Student: How does a nanobody hold a surface where greasy side chains sit among polar groups and exposed backbone? The target is a CRISPR-associated protein from Bacillota, possibly just one domain of it.

Target sequence: MERCFLNHTNHPSDRWGKEQMRAASSYGVVEDLPFPAVLPGWTTEQVDALAAAYAARILDREPAAVLCQGESCYVFSLVTRLKAAGIPVLAACSERRVREREDEAGNIIRESQFCFVQFRGY

Starting nanobody: QVQLQESGGGLVQAGGSLRLSCAASGYTVSTNQMGWYRQAPGKEREFVAAINLLDITIYADSVKGRFTISRDNAKNTVYLQMNSLKPEDTAVYYCAAIRNDGGLVIYWGQGTQVTVSS

Tutor: It has to cover the greasy parts without burying polar groups that lack a partner. Every structure and effect here comes from computation, not experiment. Numbering runs sequentially along each chain, with no antibody scheme, and mutations are always in the binder.

The binder's CDR2 loop lies against a target helix bearing Gln46, Leu50, Ala53, Tyr54 and Arg57, and reaches target Leu33 and Pro34. CDR1, CDR3 and framework Phe47 meet the target loop running from Ala37 to Trp42. This design is our template until another beats it.

Student: Are Ile56 to His, Tyr59 to Arg and Gly102 to Asp together predicted to strengthen or weaken binding?

Tutor: To weaken it greatly, and no reliable pose emerges. In the template, Ile56 rests on target Ala53 and Tyr54, the backbone of Tyr59 hydrogen-bonds to target Gln46, and Gly102 grazes target Asn10. Polar histidine may suit that greasy patch poorly, but any of the mutations could be responsible.

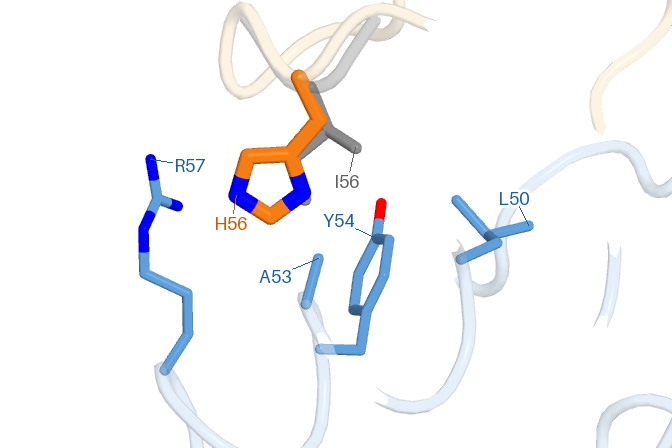
Ile56 to His, laid onto the template's pose near target Leu50, Ala53, Tyr54 and Arg57, with the old side chain gray, the new one orange and target residues blue. The close-ups each come from a single predicted structure, whose polar contacts are dashed; the text goes by what most predictions agree on, which may be fewer bonds.

Student: How do Asn52 to Val, Ile98 to Val and Val105 to Lys look for binding?

Tutor: Unremarkable, with predicted binding about unchanged. Position 52 trades a hydrogen bond to target Tyr54 for nonpolar contact with it, so that bond seems dispensable. In CDR3, the shorter Val98 only brushes target Leu39, and position 105 stays out of contact.

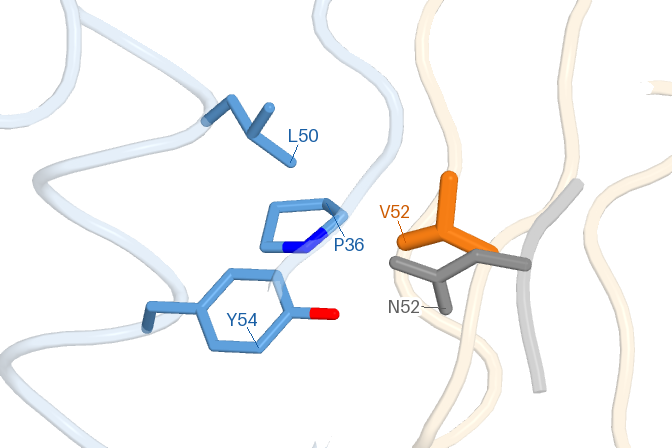
Asn52 to Val beside target Pro36, Leu50 and Tyr54.

Student: Does binding survive Tyr59 to Phe, Asn100 to Pro and Leu104 to Ile intact?

Tutor: No, it is predicted to weaken sharply. Phe59 keeps the backbone bond to target Gln46, but CDR3 loosens. Asn100 sits against target Ala37, whereas proline merely skims that loop. Leu104 covers target Ala37, Leu39 and Pro40, whereas isoleucine, branching closer to the backbone, hardly reaches Leu39.

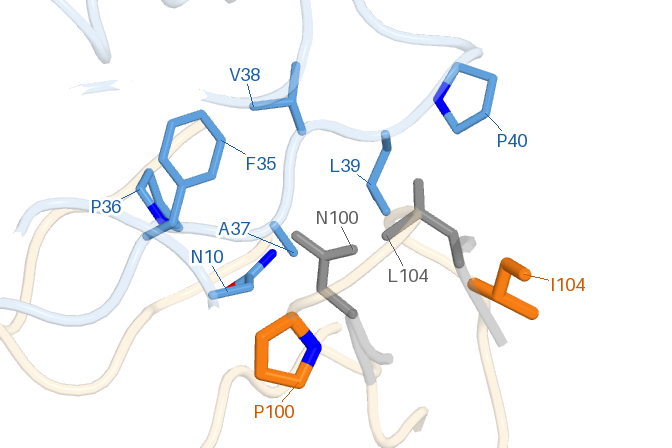
Asn100 to Pro and Leu104 to Ile, with target Asn10 and the stretch from Phe35 to Pro40.

Student: Suppose someone swaps in Leu54 to Ile, Gly102 to Ala and Leu104 to Lys. Is that an upgrade?

Tutor: No, a predicted downgrade. Leu54 touches target Leu33 and Tyr54, and its backbone bonds to target Arg57. Isoleucine lies against Tyr54 and Arg57 but loses Leu33 and the bond. Ala102 has no lasting contact, and Lys104 only grazes target Leu39. Both leucines may be supplying a fit their replacements lack.

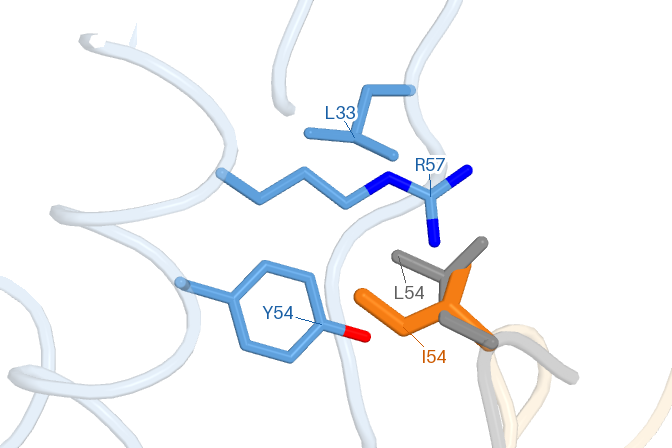
Leu54 to Ile among target Leu33, Tyr54 and Arg57.

Student: Would Leu53 to Lys, Ile58 to Val and Leu104 to Gln strengthen the grip?

Tutor: No, the modelled grip weakens. Lys53 still meets target Pro34, and Val58 keeps target Trp42, Gln46 and Leu50. The clearest change is that polar Gln104 leaves the greasy target loop, though a charge beside Pro34 could also cost something.

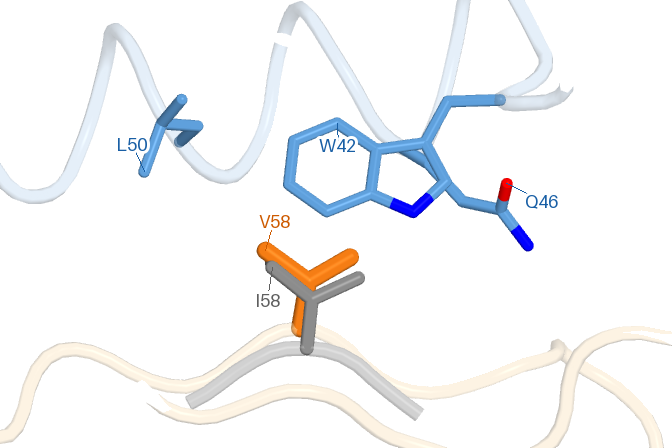
Ile58 to Val against target Trp42, Gln46 and Leu50.

Student: Is the design with Asn52 to Glu, Leu54 to Asp and Ile56 to Phe a gain, a loss or neutral?

Tutor: A large predicted loss, without a trustworthy pose. All three original residues touch target Tyr54. Two acids and a bulky ring around it plausibly bring both a cost for shedding water and crowding.

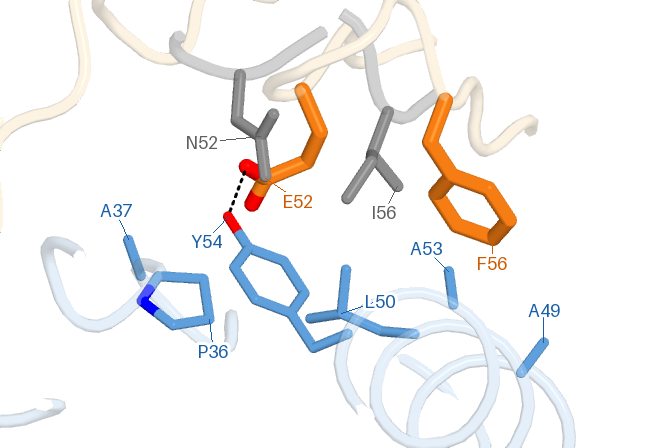
Ile56 to Phe and Asn52 to Glu, with target Pro36, Ala37, Leu50, Ala53 and Tyr54.

Student: Do Arg99 to Thr and Asp101 to Gly strengthen or weaken binding?

Tutor: Neither; predicted binding stays about the same. These CDR3 positions make no steady contact before or after. Neighboring Asn100 picks up hydrogen bonds to target Asn10 and the backbone of target Pro36, with no evident net benefit.

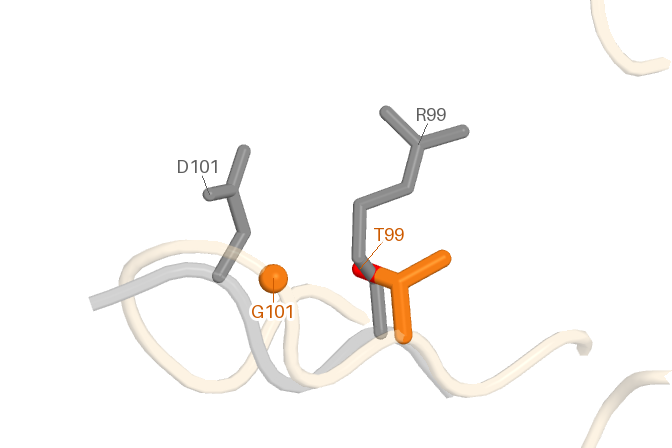
Asp101 to Gly and Arg99 to Thr, with no target residue near enough to draw.

Student: How do Leu53 to Met, Ile58 to Val and Tyr59 to Pro look?

Tutor: Promising: predicted binding improves, and this becomes the template. Met53 stays on target Pro34, and Val58 holds target Trp42 and Gln46 while releasing Leu50. Pro59 preserves the backbone bond to Gln46, since proline still has a carbonyl to offer. Its ring might steady the backbone, but the contacts don't explain the gain.

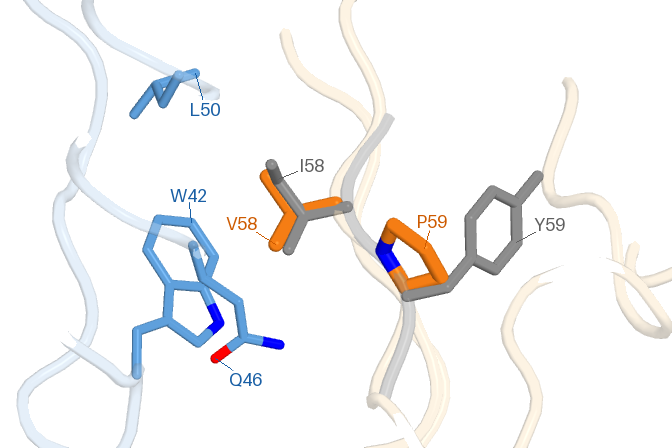
Ile58 to Val and Tyr59 to Pro beside target Trp42, Gln46 and Leu50.

Student: Does binding come through Leu54 to Ile, Ile56 to Val and Ile98 to Leu intact?

Tutor: No, it weakens in the prediction. Ile54 keeps the bond to target Arg57 this time but again loses target Leu33. Val56 retains target Ala53 and Tyr54, exchanging Arg57 for Leu50. Leu98 stays on target Leu39, while binder Leu104 slips off Ala37 and Pro40. Shape seems to matter even among similar greasy side chains.

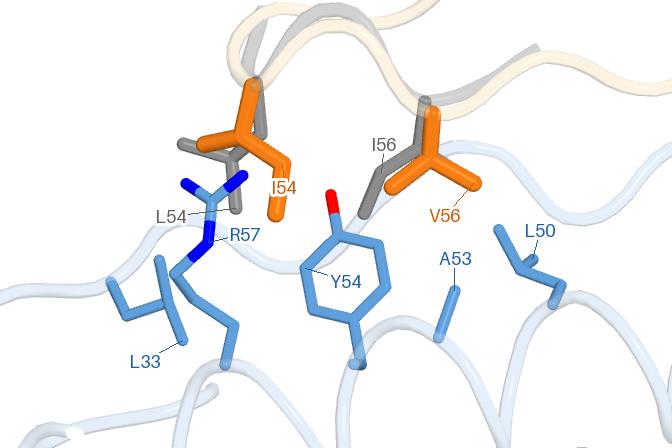
Ile56 to Val and Leu54 to Ile, with target Leu33, Leu50, Ala53, Tyr54 and Arg57.

Student: Would Asn52 to Phe, Met53 to Val and Val58 to Trp be an upgrade?

Tutor: No, a steep predicted downgrade. Val53 keeps target Pro34. Phe52 gives up the hydrogen bond to target Tyr54 and spreads over Pro36, Trp42, Leu50 and Tyr54, while Trp58 adds Leu50. Yet binder Phe47 loses target Leu39 and Trp42, and binder Leu54 loses Tyr54. The big rings may prop the surfaces apart.

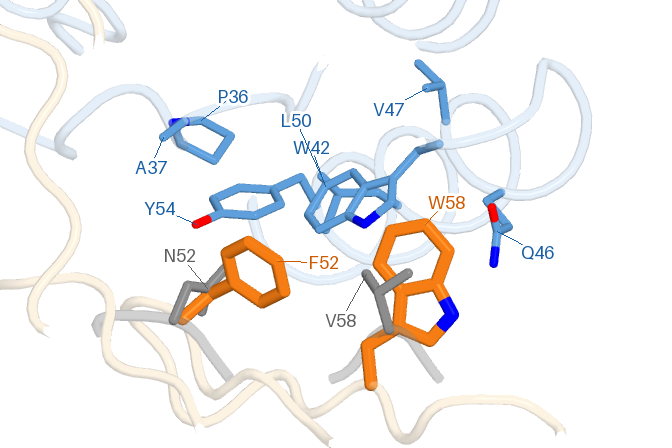
Asn52 to Phe and Val58 to Trp, with target Pro36, Trp42, Gln46, Leu50 and Tyr54.

Student: Would Leu54 to Gln, Ile56 to Gln and Pro59 to Phe tighten the hold?

Tutor: No, the predicted hold is far weaker, and no dependable pose is found. The glutamines put amides where hydrocarbon covers target Leu33, Ala53 and Tyr54, which is probably unfavorable. Removing the proline near target Gln46 may contribute too.

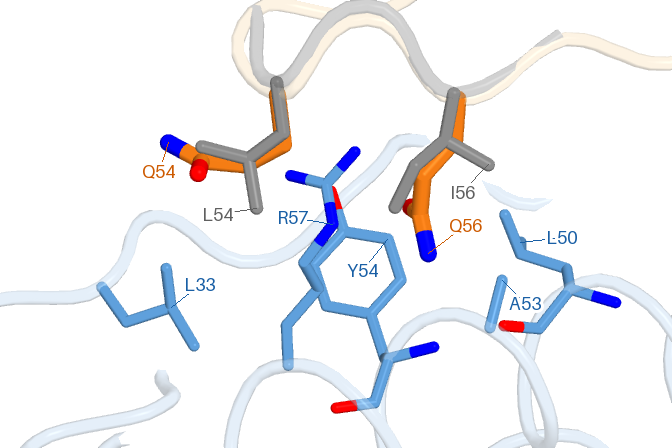
Ile56 to Gln and Leu54 to Gln, laid onto the template's pose near target Leu33, Ala53, Tyr54 and Arg57.

Student: How would you label Asn52 to Val, Arg99 to Asp and Asn100 to Asp: gain, loss or neutral?

Tutor: A predicted gain, and all three enter the template. Val52 loses the hydrogen bond but nestles against target Pro36 and Tyr54, and the backbone of binder Met53 now bonds to that tyrosine. Asp99 makes no steady contact, and Asp100 stays on target Ala37. Binder Ala50 gains target Trp42, while Ile98 lets go of target Leu39 and Leu104 of Ala37. Val52 also appears in an earlier neutral design, so it can't take sole credit.

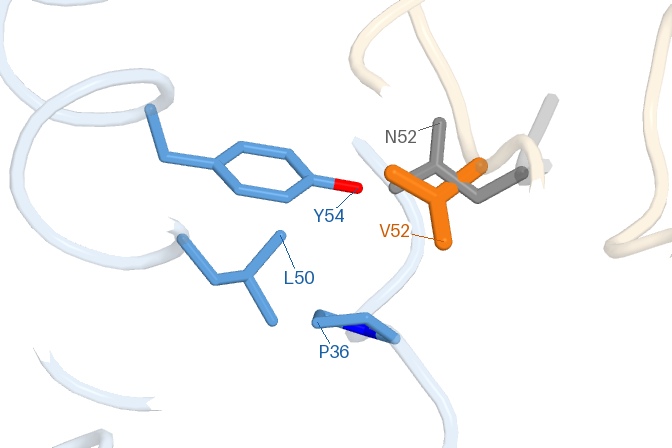
Asn52 to Val, with target Pro36, Leu50 and Tyr54.

Student: Which way is binding predicted to move with Ile56 to Pro, Asp101 to Trp and Leu104 to Ile?

Tutor: Far down, with no credible pose. Proline could distort CDR2 where Ile56 meets target Ala53 and Tyr54. The design also puts bulk where Asp101 grazes target Arg15 and reshapes the side chain on target Leu39, so the cause is uncertain.

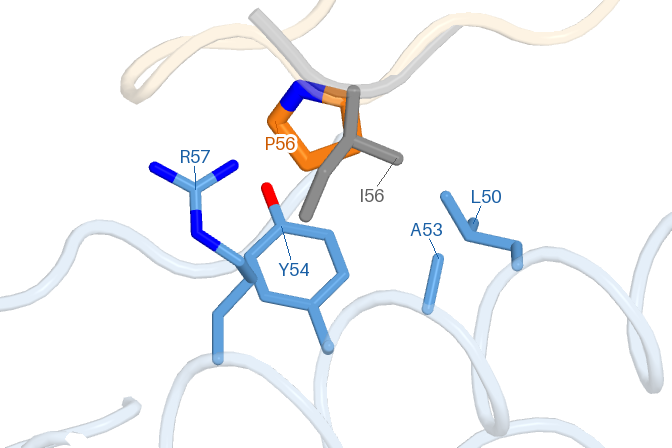
Ile56 to Pro, laid onto the template's pose beside target Leu50, Ala53, Tyr54 and Arg57.

Student: What is the outlook for Met53 to Tyr and Asp101 to Tyr?

Tutor: Poor; modelled binding deteriorates. Tyr53 keeps target Pro34 and adds Leu33, but the backbone bond to target Tyr54 disappears, perhaps because the ring displaces the loop. Tyr101 still skims target Arg15, now without a complementary charge.

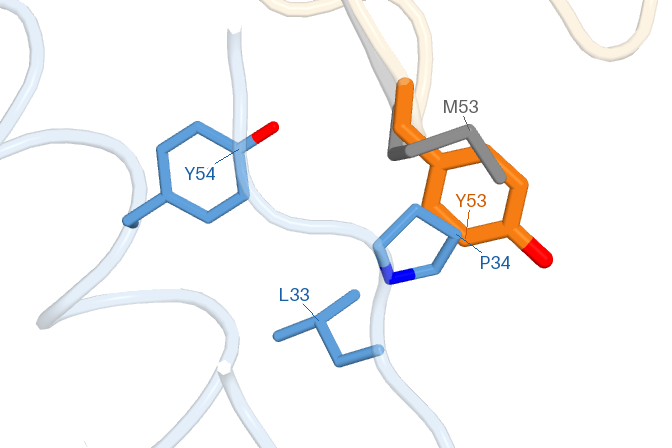
Met53 to Tyr near target Leu33, Pro34 and Tyr54.

Student: Does binding survive Leu54 to Glu, Asp100 to Tyr and Asp101 to Trp?

Tutor: No, it is predicted to fall a long way. Tyr100 and Trp101 make broad new contact around target Asn10 and Pro34 to Ala37. However, Glu54 leaves target Leu33 and Arg57, Val52 loses target Pro36, Met53 loses its backbone bond, and Leu104 loses target Leu39. The added CDR3 surface apparently can't make up for this.

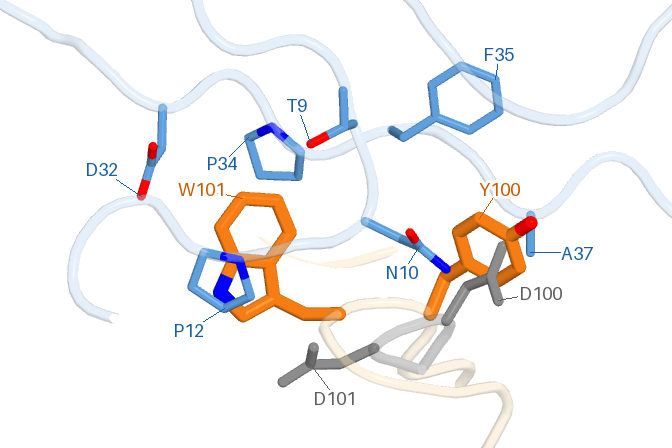
Asp101 to Trp and Asp100 to Tyr, with the old binder laid onto the new pose near target Asn10, Pro12, Asp32, Pro34, Phe35 and Ala37.

Student: Suppose we take Ala50 to Met, Ile56 to Ser and Asp101 to Leu. An upgrade?

Tutor: No, a major downgrade in the prediction. At the start of CDR2, Met50 keeps target Trp42 and reaches Leu39. But small, polar Ser56 loses target Tyr54 and hardly touches Ala53, and Leu101 drifts from target Arg15. Uncovering the helix is a likely contributor.

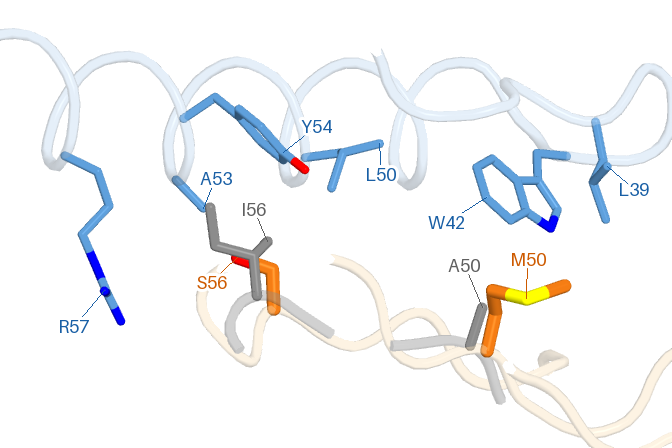
Ile56 to Ser and Ala50 to Met, with target Leu39, Trp42, Leu50, Ala53, Tyr54 and Arg57.

Student: Would Ala50 to Gln and Leu104 to Val strengthen the grip?

Tutor: No, the computed grip is much weaker. Gln50 adds target Leu39 to its Trp42 contact and bonds to the backbone of target Ala37. Meanwhile, Asp100 loses Ala37 and the shorter Val104 loses Leu39. A longer residue at 50 may crowd CDR3 away, though the valine could be the cause instead.

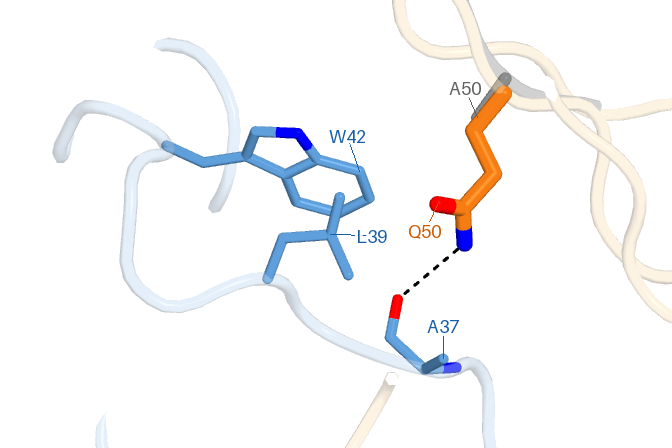
Ala50 to Gln beside target Ala37, Leu39 and Trp42.

Student: Gain, loss or neutral for Leu54 to Asp and Leu104 to Met?

Tutor: A predicted loss. Asp54 forms a salt bridge with target Arg57, but surrenders leucine's nonpolar contacts and backbone bond. Met104 doesn't hold target Leu39, Ala50 loses target Trp42, and Met53 loses its bond to target Tyr54. A salt bridge competes with water and may repay little of that.

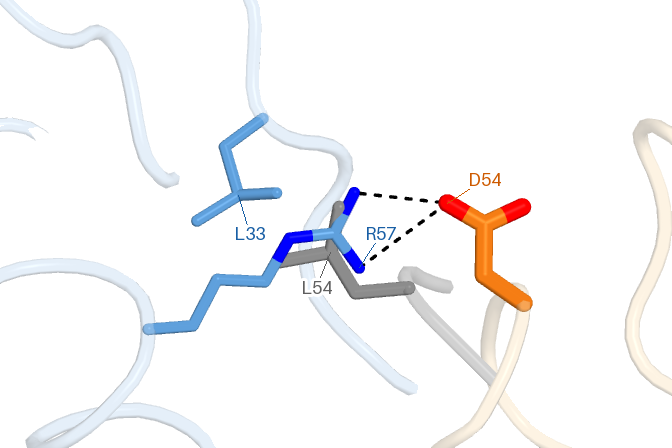
Leu54 to Asp with target Leu33 and Arg57.

Student: Are Thr31 to Ile and Met53 to Ala predicted to strengthen or weaken binding?

Tutor: To strengthen it, so both are kept. Position 31, in CDR1, has no steady contact either way. Binder Ala53 keeps target Pro34 and the backbone bond to target Tyr54, and now also presses against that tyrosine. Binder Asn32 gains Pro34, though Ala50 loses target Trp42. The small methyl may let the loops settle closer, but an indirect effect of Ile31 can't be excluded.

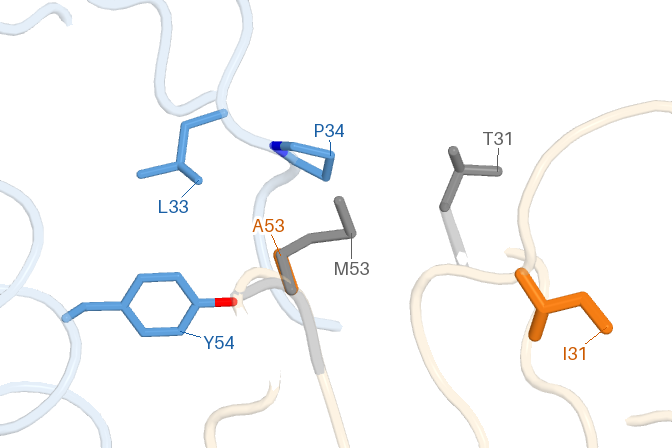
Met53 to Ala and Thr31 to Ile, with target Leu33, Pro34 and Tyr54.

Student: Where does that leave us?

Tutor: That design is the best overall, with a confidently modelled interface and far better predicted binding than the start. It carries Ile31, Val52, Ala53, Val58, Pro59, Asp99 and Asp100, and its unchanged Asp101 now forms a salt bridge with target Arg15.

Final nanobody: QVQLQESGGGLVQAGGSLRLSCAASGYTVSINQMGWYRQAPGKEREFVAAIVALDITVPADSVKGRFTISRDNAKNTVYLQMNSLKPEDTAVYYCAAIDDDGGLVIYWGQGTQVTVSS

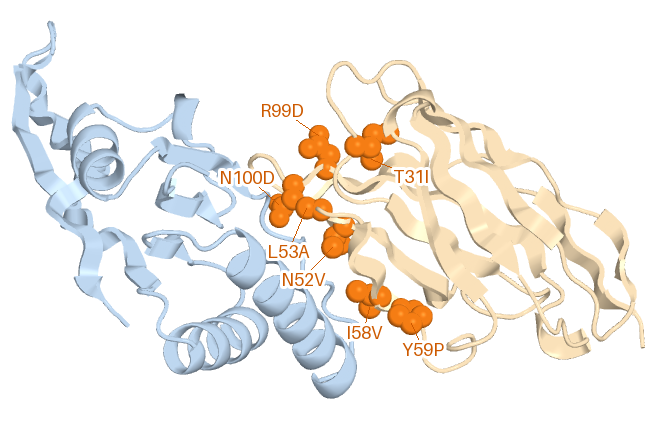
The whole final complex, with the target pale blue, the binder pale orange and side chains that differ from the start as orange spheres.

Student: So what does this target want from a binder?

Tutor: The predictions favor a compact, nonpolar CDR2, though every design changes several positions, so each preference is an inference. They favor Val52 against target Pro36 and Tyr54, a small residue at 53 beside target Pro34, Leu54 on target Leu33 and Arg57, Ile56 on target Ala53 and Tyr54, and Val58 with Phe47 on target Trp42.

The polar contacts rely largely on backbone. Binder positions 53, 54 and 59 use theirs to bond to target Tyr54, Arg57 and Gln46, with proline suiting 59, and binder Gln33 bonds to the backbone of target Ala37. In CDR3, the predictions favor Asp100 against Ala37 and Asp101 near Arg15. They also favor keeping Ala50 and Leu104: neither holds a steady contact in the final model, but every design replacing them fares worse.

They disfavor polar or charged side chains at 54 and 56, even conservative swaps there, and large rings at 52, 53, 58 or 101 that may add contact at the expense of the existing fit.